Engineer: The surface this nanobody covers is mostly beta strand, with a cluster of aromatic and sulfur-containing side chains and some adjoining loops. It belongs to pyrimidine/purine nucleoside phosphorylase from Geobacter sulfurreducens.

The target sequence: MSEFTNVTIIREANVYFDGGVVSRTVVFPDGTKKTLGIMQPGEYTFTTGAPEIMEILSGELDLKLPGSDAWNRVGGGESFDVPANSSFTMKVLSLTDYCCSFLG

The starting nanobody: EVQLVESGGGLVQPGRSLTLSCAASGFAVRDYGMGWYRQAPGKQRELVAAINNGGTIYADSVKGRFTISRDNAKNSIYLQMNSLRPEDTALYYCARLASHSEPGLEVWGQGTQVTVSS

This is the structural model for those sequences.
């Protein structure tokens, strides 16, 4: 359903964890960026500079943020915020489609 | 050139301790998220511990037994491994952690083998 229009797509993919996570960067006319990606089942840790919003378009994962021992289930149609200068770990349970936005 | 060099692996008996070291060059460890991953034969690479200016994270299987630390003056990170178990046997990698906002940050060391066996 959702779409981005009037954007620049960076042709080269962003590849993480030997292909376990792959995305492409979308640049909007105002210069802001998002990434559209796919995650295979697996466990991945990312760090943040600027705050991020992770939108899960489809799939299922467990999320752990710093300072918590708890894992929280996140599925398609849900999102989560990650603070600046932080990190997060995702246990991806099924092939996951996501959009990452950067708040800076 | 950005590089990570691990050391300190070896063969140890269950219940003993081991300290892994990772020396970084080409960047300052204080400016990035750093971590230790491990990979046992036939399994996927998994995060063991991570550290940045916001704190530390540990895998559930090692919490309370392993401690990650860094020494900014030596540009190094460490993993203190206590109460080692056969299940901790793996190739341990030092890493500069990935970031969605800065593709290309992800850097891996060559790995150092830890084997826990009687």

Analyst: All structures here come from a model, and the effects on binding are predicted from them rather than measured. Numbering is sequential along each chain, not by an antibody scheme. The binder's CDR3 loop lies against target Tyr16, Phe17 and Thr47 and reaches a pocket lined by Phe46, Met54, Phe88 and Phe102. CDR2 and the nearby framework meet target Ser86 and the stretch from Lys64 to Trp71.

Engineer: With the start as our working design, what do the binder mutations G54A and L97Y do?

Analyst: Predicted affinity falls sharply. Binder Gly54 originally grazes target Asn85, and Leu97 rests on target Thr47. The mutant has no reliable pose, so crowding is only a guess, and neither mutation can be blamed alone.

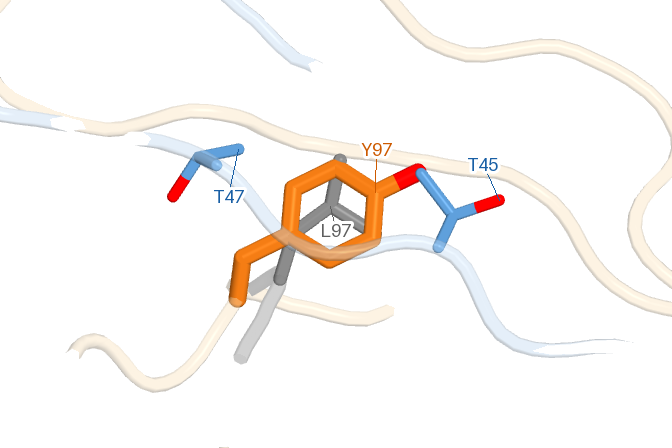
L97Y overlaid on the earlier pose near target Thr45 and Thr47, with the old side chain gray, the new one orange and target residues blue. Throughout, dashed lines are the polar contacts of just the one model drawn; the text follows the consensus of the predictions, so the two can differ.

Engineer: What about E106F?

Analyst: The predicted effect is negative. Glu106 in CDR3 lies against target Tyr16 and hydrogen-bonds to the backbone of Phe17. A phenyl ring cannot make that bond, which may explain the loss, though the mutant's placement is uncertain.

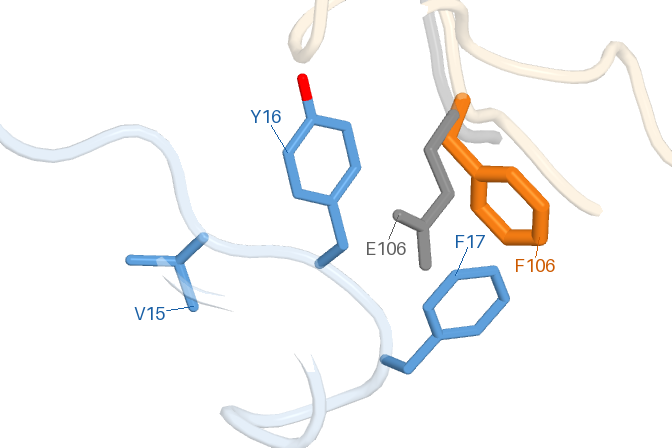
E106F beside target Val15, Tyr16 and Phe17.

Engineer: And A98S?

Analyst: Predicted affinity falls steeply. Binder Ala98 nestles among target Tyr16, Phe17 and Phe46 while its backbone bonds to Thr47. No dependable pose emerges for serine, but a hydroxyl is plausibly costly to bury among those rings.

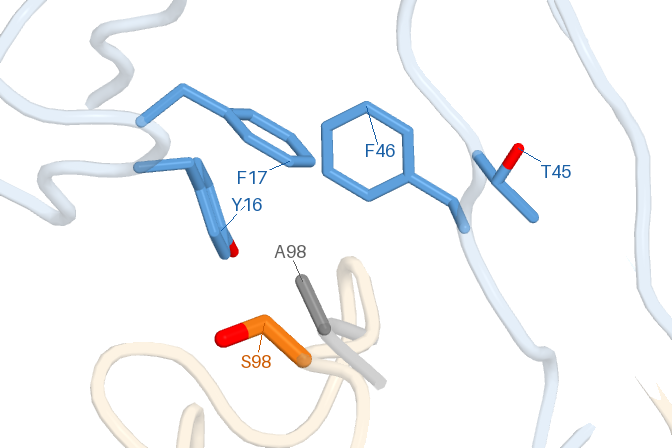
A98S among target Tyr16, Phe17 and Phe46.

Engineer: How does E106H fare?

Analyst: The effect is predicted to be strongly negative, and the mutant cannot be placed with confidence. Histidine can hydrogen-bond, but its ring probably cannot reproduce glutamate's approach to the backbone of target Phe17.

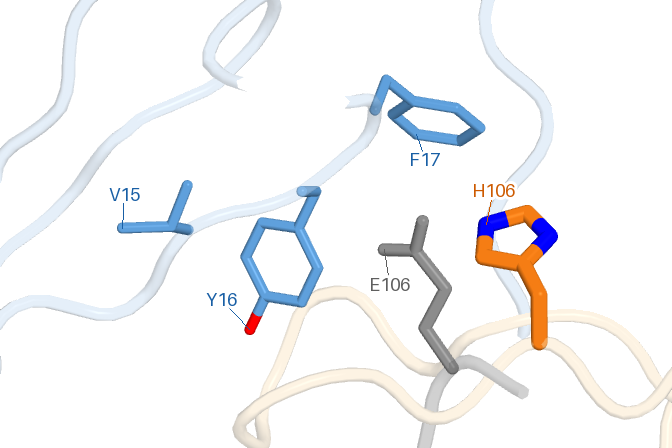
E106H near target Val15, Tyr16 and Phe17.

Engineer: What happens with E106D?

Analyst: Predicted affinity falls. Aspartate keeps the charge but only brushes target Tyr16 and Phe17, losing the hydrogen bond. Binder Trp108 also leaves target Phe17, although CDR2 gains contacts. Being one carbon shorter seems to matter, so charge alone is not enough.

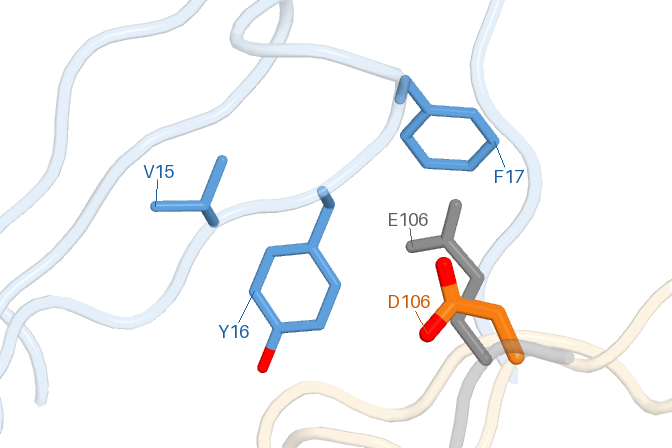
E106D alongside target Tyr16 and Phe17.

Engineer: And H100Y?

Analyst: It has a negative predicted effect. Binder His100 occupies the pocket and hydrogen-bonds to target Glu52. Tyrosine may be too long for that space, but there is no trustworthy pose to confirm it.

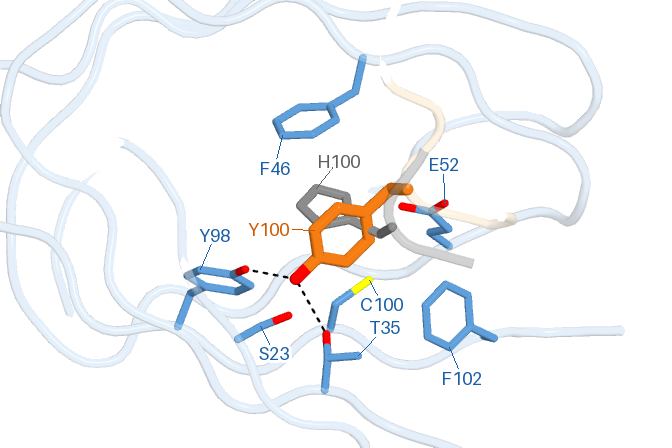
H100Y with target Phe46, Glu52, Tyr98 and Phe102.

Engineer: What does S101N do?

Analyst: Predicted affinity falls. Both serine and asparagine at this CDR3 position lie against target Phe102, so the contacts do not explain the difference.

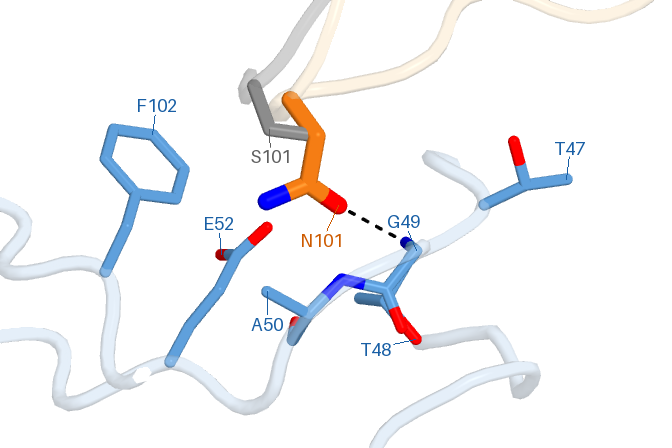
S101N near target Glu52 and Phe102.

Engineer: How about E106M?

Analyst: There is a large fall in predicted affinity, with no settled pose. Methionine has roughly glutamate's reach but lacks its carboxylate, which suggests that length alone does not satisfy the backbone of target Phe17.

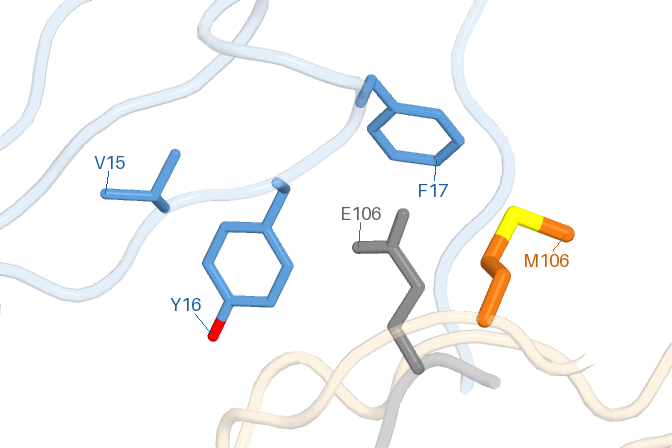
E106M next to target Val15, Tyr16 and Phe17.

Engineer: And A98P?

Analyst: Predicted affinity rises, and this mutant becomes the working design. Proline keeps alanine's contacts with target Tyr16, Phe17 and Phe46 and the backbone bonds to Thr47. Elsewhere, binder Gly54 gains a backbone bond to target Asn85, while binder Asn52 and Ile57 settle against target Ser86 and Phe88, respectively. The nonpolar ring probably suits its aromatic neighbours and may stiffen CDR3 in a useful shape.

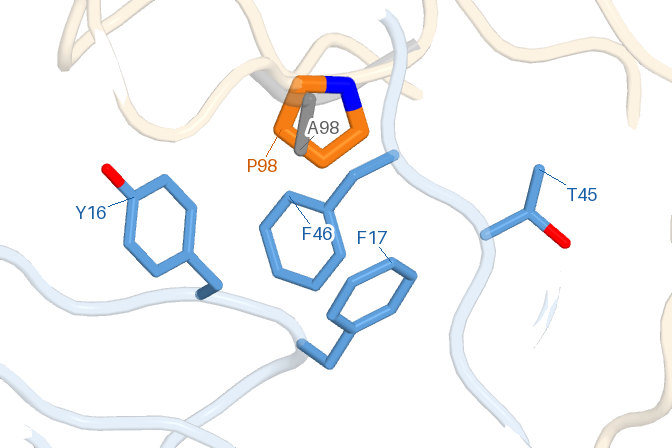
A98P among target Tyr16, Phe17 and Phe46.

Engineer: What of Y58E with P103A?

Analyst: Predicted affinity is about level, so neither is kept. Binder position 58 loses its backbone bond to target Lys64, and Ala103 hardly reaches target Asn14, where proline rests. Binder Ser99 gains a hydrogen bond to target Thr47, perhaps compensating.

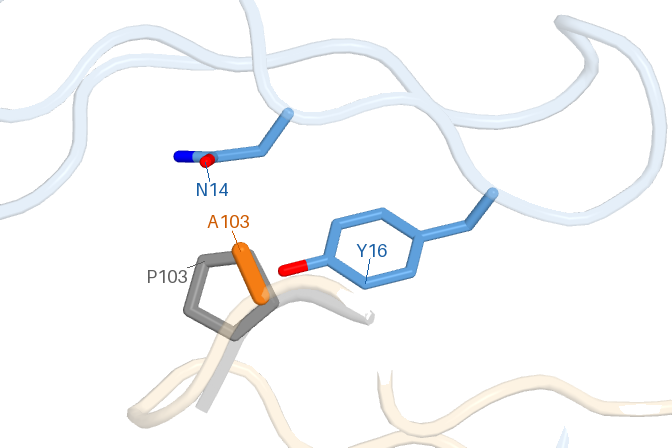
P103A beside target Asn14 and Tyr16.

Engineer: And G33N together with E106W?

Analyst: The predicted effect is strongly negative, and the binding geometry is unresolved. Gly33 in CDR1 sits just at the edge of target Thr47, where a side chain might crowd, and tryptophan removes the carboxylate that bonds to target Phe17. Their contributions cannot be separated.

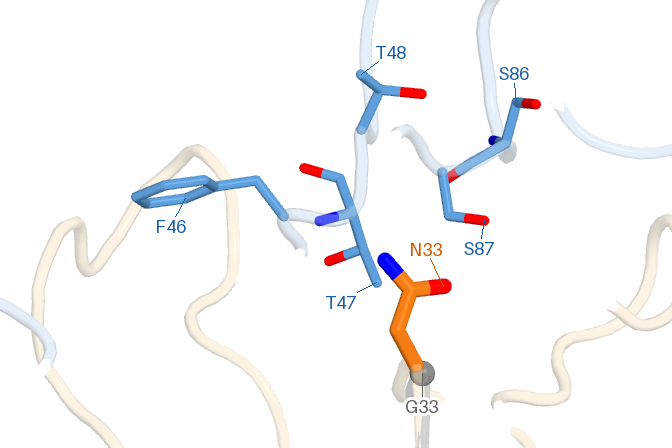
G33N overlaid on the earlier pose near target Thr47, Ser86 and Ser87.

Engineer: What does Y58I give?

Analyst: An essentially neutral predicted effect, and it is not carried forward. This CDR2 residue goes from a backbone bond with target Lys64 to a glancing contact, so neither that bond nor the tyrosine ring appears essential.

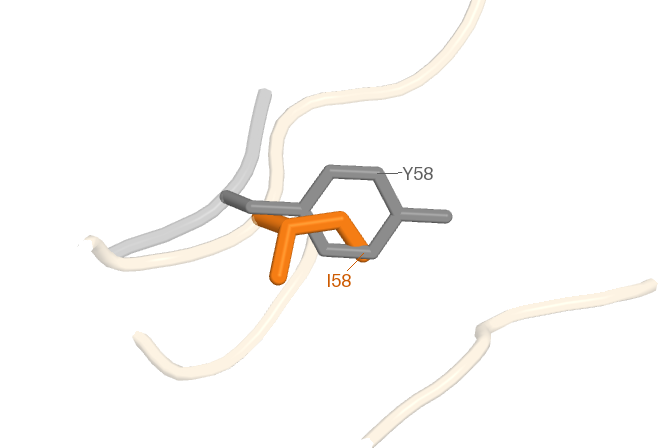
Y58I, with no target residue close enough to draw.

Engineer: How do S99Y and S101F behave together?

Analyst: Predicted affinity falls a long way. Binder Tyr99 trades serine's backbone bond to target Tyr16 for contact with Thr47, while Phe101 stays on target Phe102. Binder His100 gains backbone bonds but loses target Phe102, and Glu106 comes off target Tyr16. Two bulky rings may be shifting the loop.

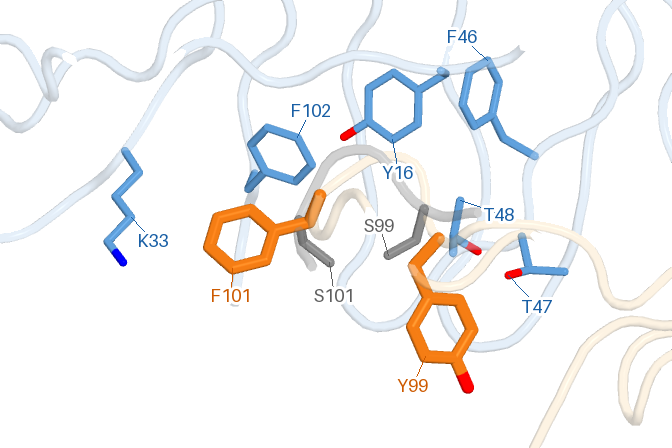
S99Y and S101F with target Tyr16, Thr47 and Phe102.

Engineer: And H100L with S101D?

Analyst: The predicted effect is positive, and both enter the working design. Like histidine, Leu100 contacts target Phe46, Met54, Phe88, Cys100 and Phe102, and it adds a backbone bond to Tyr16. Asp101 keeps target Phe102 and reaches Lys33, though it sits near the like-charged Glu52. Leucine plausibly suits the greasy pocket and aspartate the lysine at its rim, but the gain belongs to the pair.

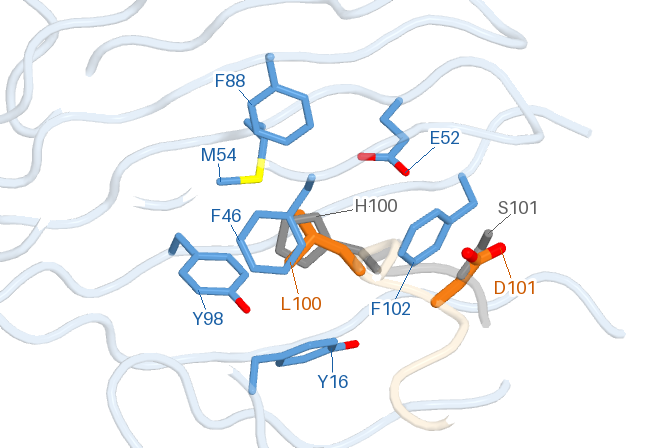
H100L and S101D with target Phe46, Glu52, Met54, Phe88 and Phe102.

Engineer: What about S99Y with L100M?

Analyst: Predicted affinity holds roughly steady, and the working design stays. Binder Tyr99 keeps the backbone bond to target Tyr16 and spreads over Thr47 to Gly49. Met100 retains leucine's contacts and extends to target Glu52 and Tyr98, while binder Pro98 loses a bond to target Thr47. More contact need not mean better predicted binding.

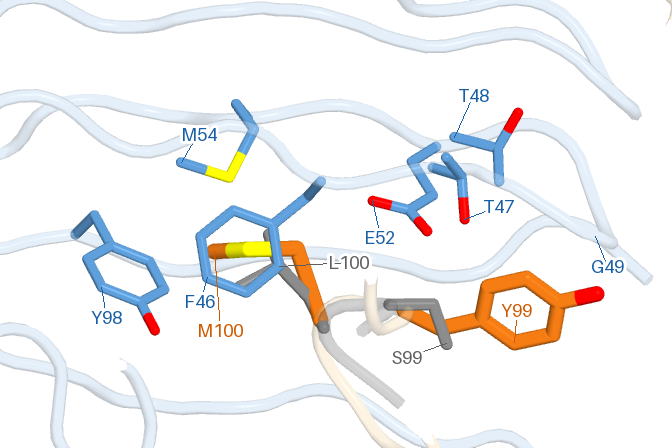
S99Y and L100M with target Thr47, Gly49, Met54 and Tyr98.

Engineer: And N52S?

Analyst: Predicted affinity rises, so Ser52 joins the working design. This CDR2 residue still rests on target Ser86 but gives up asparagine's hydrogen bond to its backbone. Binder Leu97 and Ser99 gain contact with target Thr45 and Thr47, respectively, while Pro98 loses a bond to that Thr47. A smaller residue may let the loops seat better, though the contacts give no clear cause.

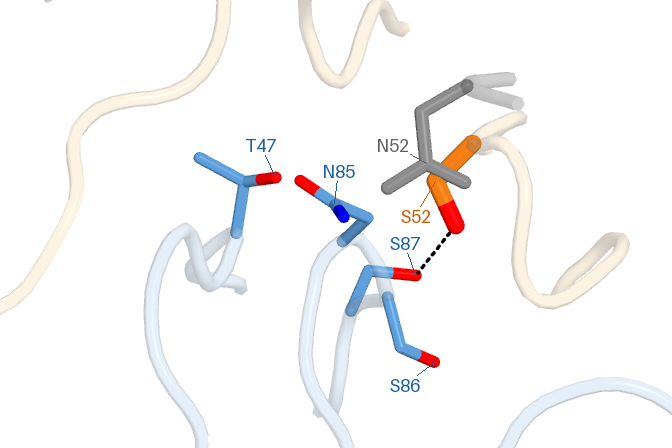
N52S near target Thr47, Asn85, Ser86 and Ser87.

Engineer: What does D101V do?

Analyst: Its predicted effect is negative. In the working design, Asp101 now forms a salt bridge with target Lys33. Valine touches target Glu52, Cys100 and Phe102 but forfeits that bridge, and binder Leu100 loses its hold on target Tyr16 and Phe102. Those losses seem to outweigh any relief of repulsion from Glu52.

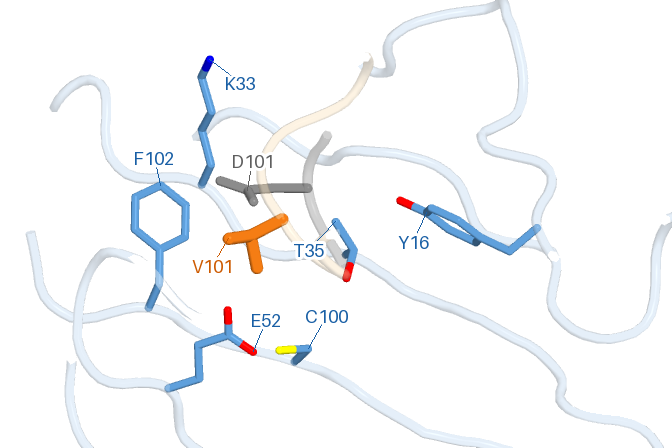
D101V with target Lys33, Glu52, Cys100 and Phe102.

Engineer: How about A28T?

Analyst: Predicted affinity is practically unchanged, and the mutation is left out. Neither residue at this CDR1 position makes a lasting contact with the target.

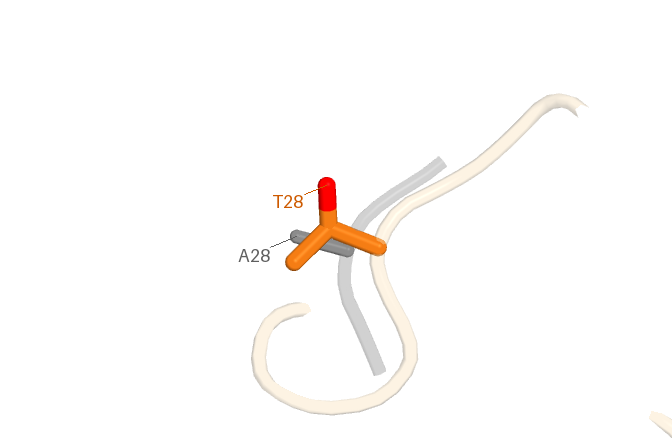
A28T, with no target residue near enough to show.

Engineer: And L100R?

Analyst: Predicted affinity falls sharply. Arginine forms a salt bridge with target Glu52 but loses leucine's contacts with Phe88 and Cys100 and the backbone bond to Tyr16. Binder Asp101 also loses its bridge to target Lys33. One new ion pair probably cannot repay putting a charge in a largely nonpolar pocket.

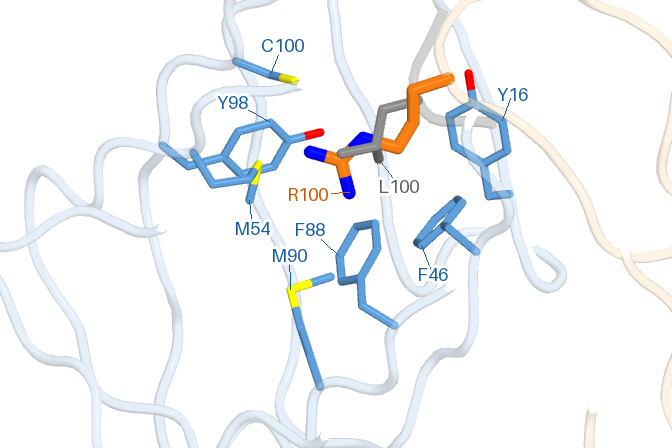
L100R among target Tyr16, Phe46, Met54 and Phe88.

Engineer: Which design ranks highest overall?

Analyst: The one carrying N52S, A98P, H100L and S101D. Its predicted binding is far better than the start's, and its interface is modelled with confidence.

Its sequence: EVQLVESGGGLVQPGRSLTLSCAASGFAVRDYGMGWYRQAPGKQRELVAAISNGGTIYADSVKGRFTISRDNAKNSIYLQMNSLRPEDTALYYCARLPSLDEPGLEVWGQGTQVTVSS

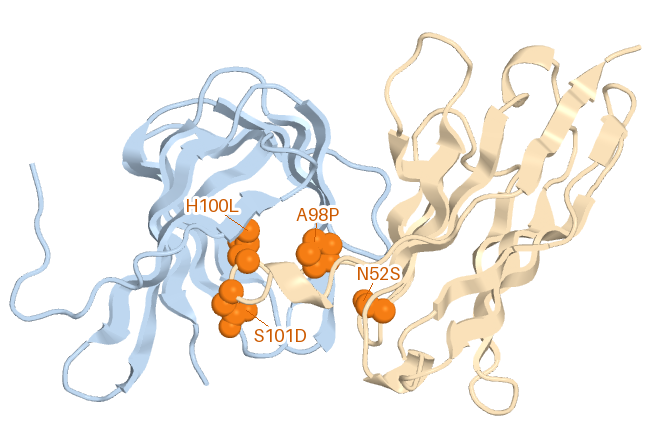
The final complex, with the target pale blue, the binder pale orange and the side chains that differ from the start as orange spheres.

Engineer: So what does this target want from a binder?

Analyst: The predictions favor an interface carried by CDR3. They prefer a compact nonpolar residue at binder position 98, with proline the best tried, against target Tyr16, Phe17 and Phe46. They favor a hydrophobic residue such as leucine at 100 in the pocket, paired with aspartate at 101 by target Lys33. At 106, glutamate beats every replacement tried, apparently by combining reach with a hydrogen-bond acceptor. Outside CDR3, serine is preferred to asparagine at 52, and binder Asp60 and Lys63 form salt bridges with target Lys64 and Asp69, though no mutant tests them. Binder positions 28 and 58 look tolerant. The predictions argue against a hydroxyl at 98, tyrosine or arginine at 100, asparagine or valine at 101, and aromatic rings at 99 and 101 together.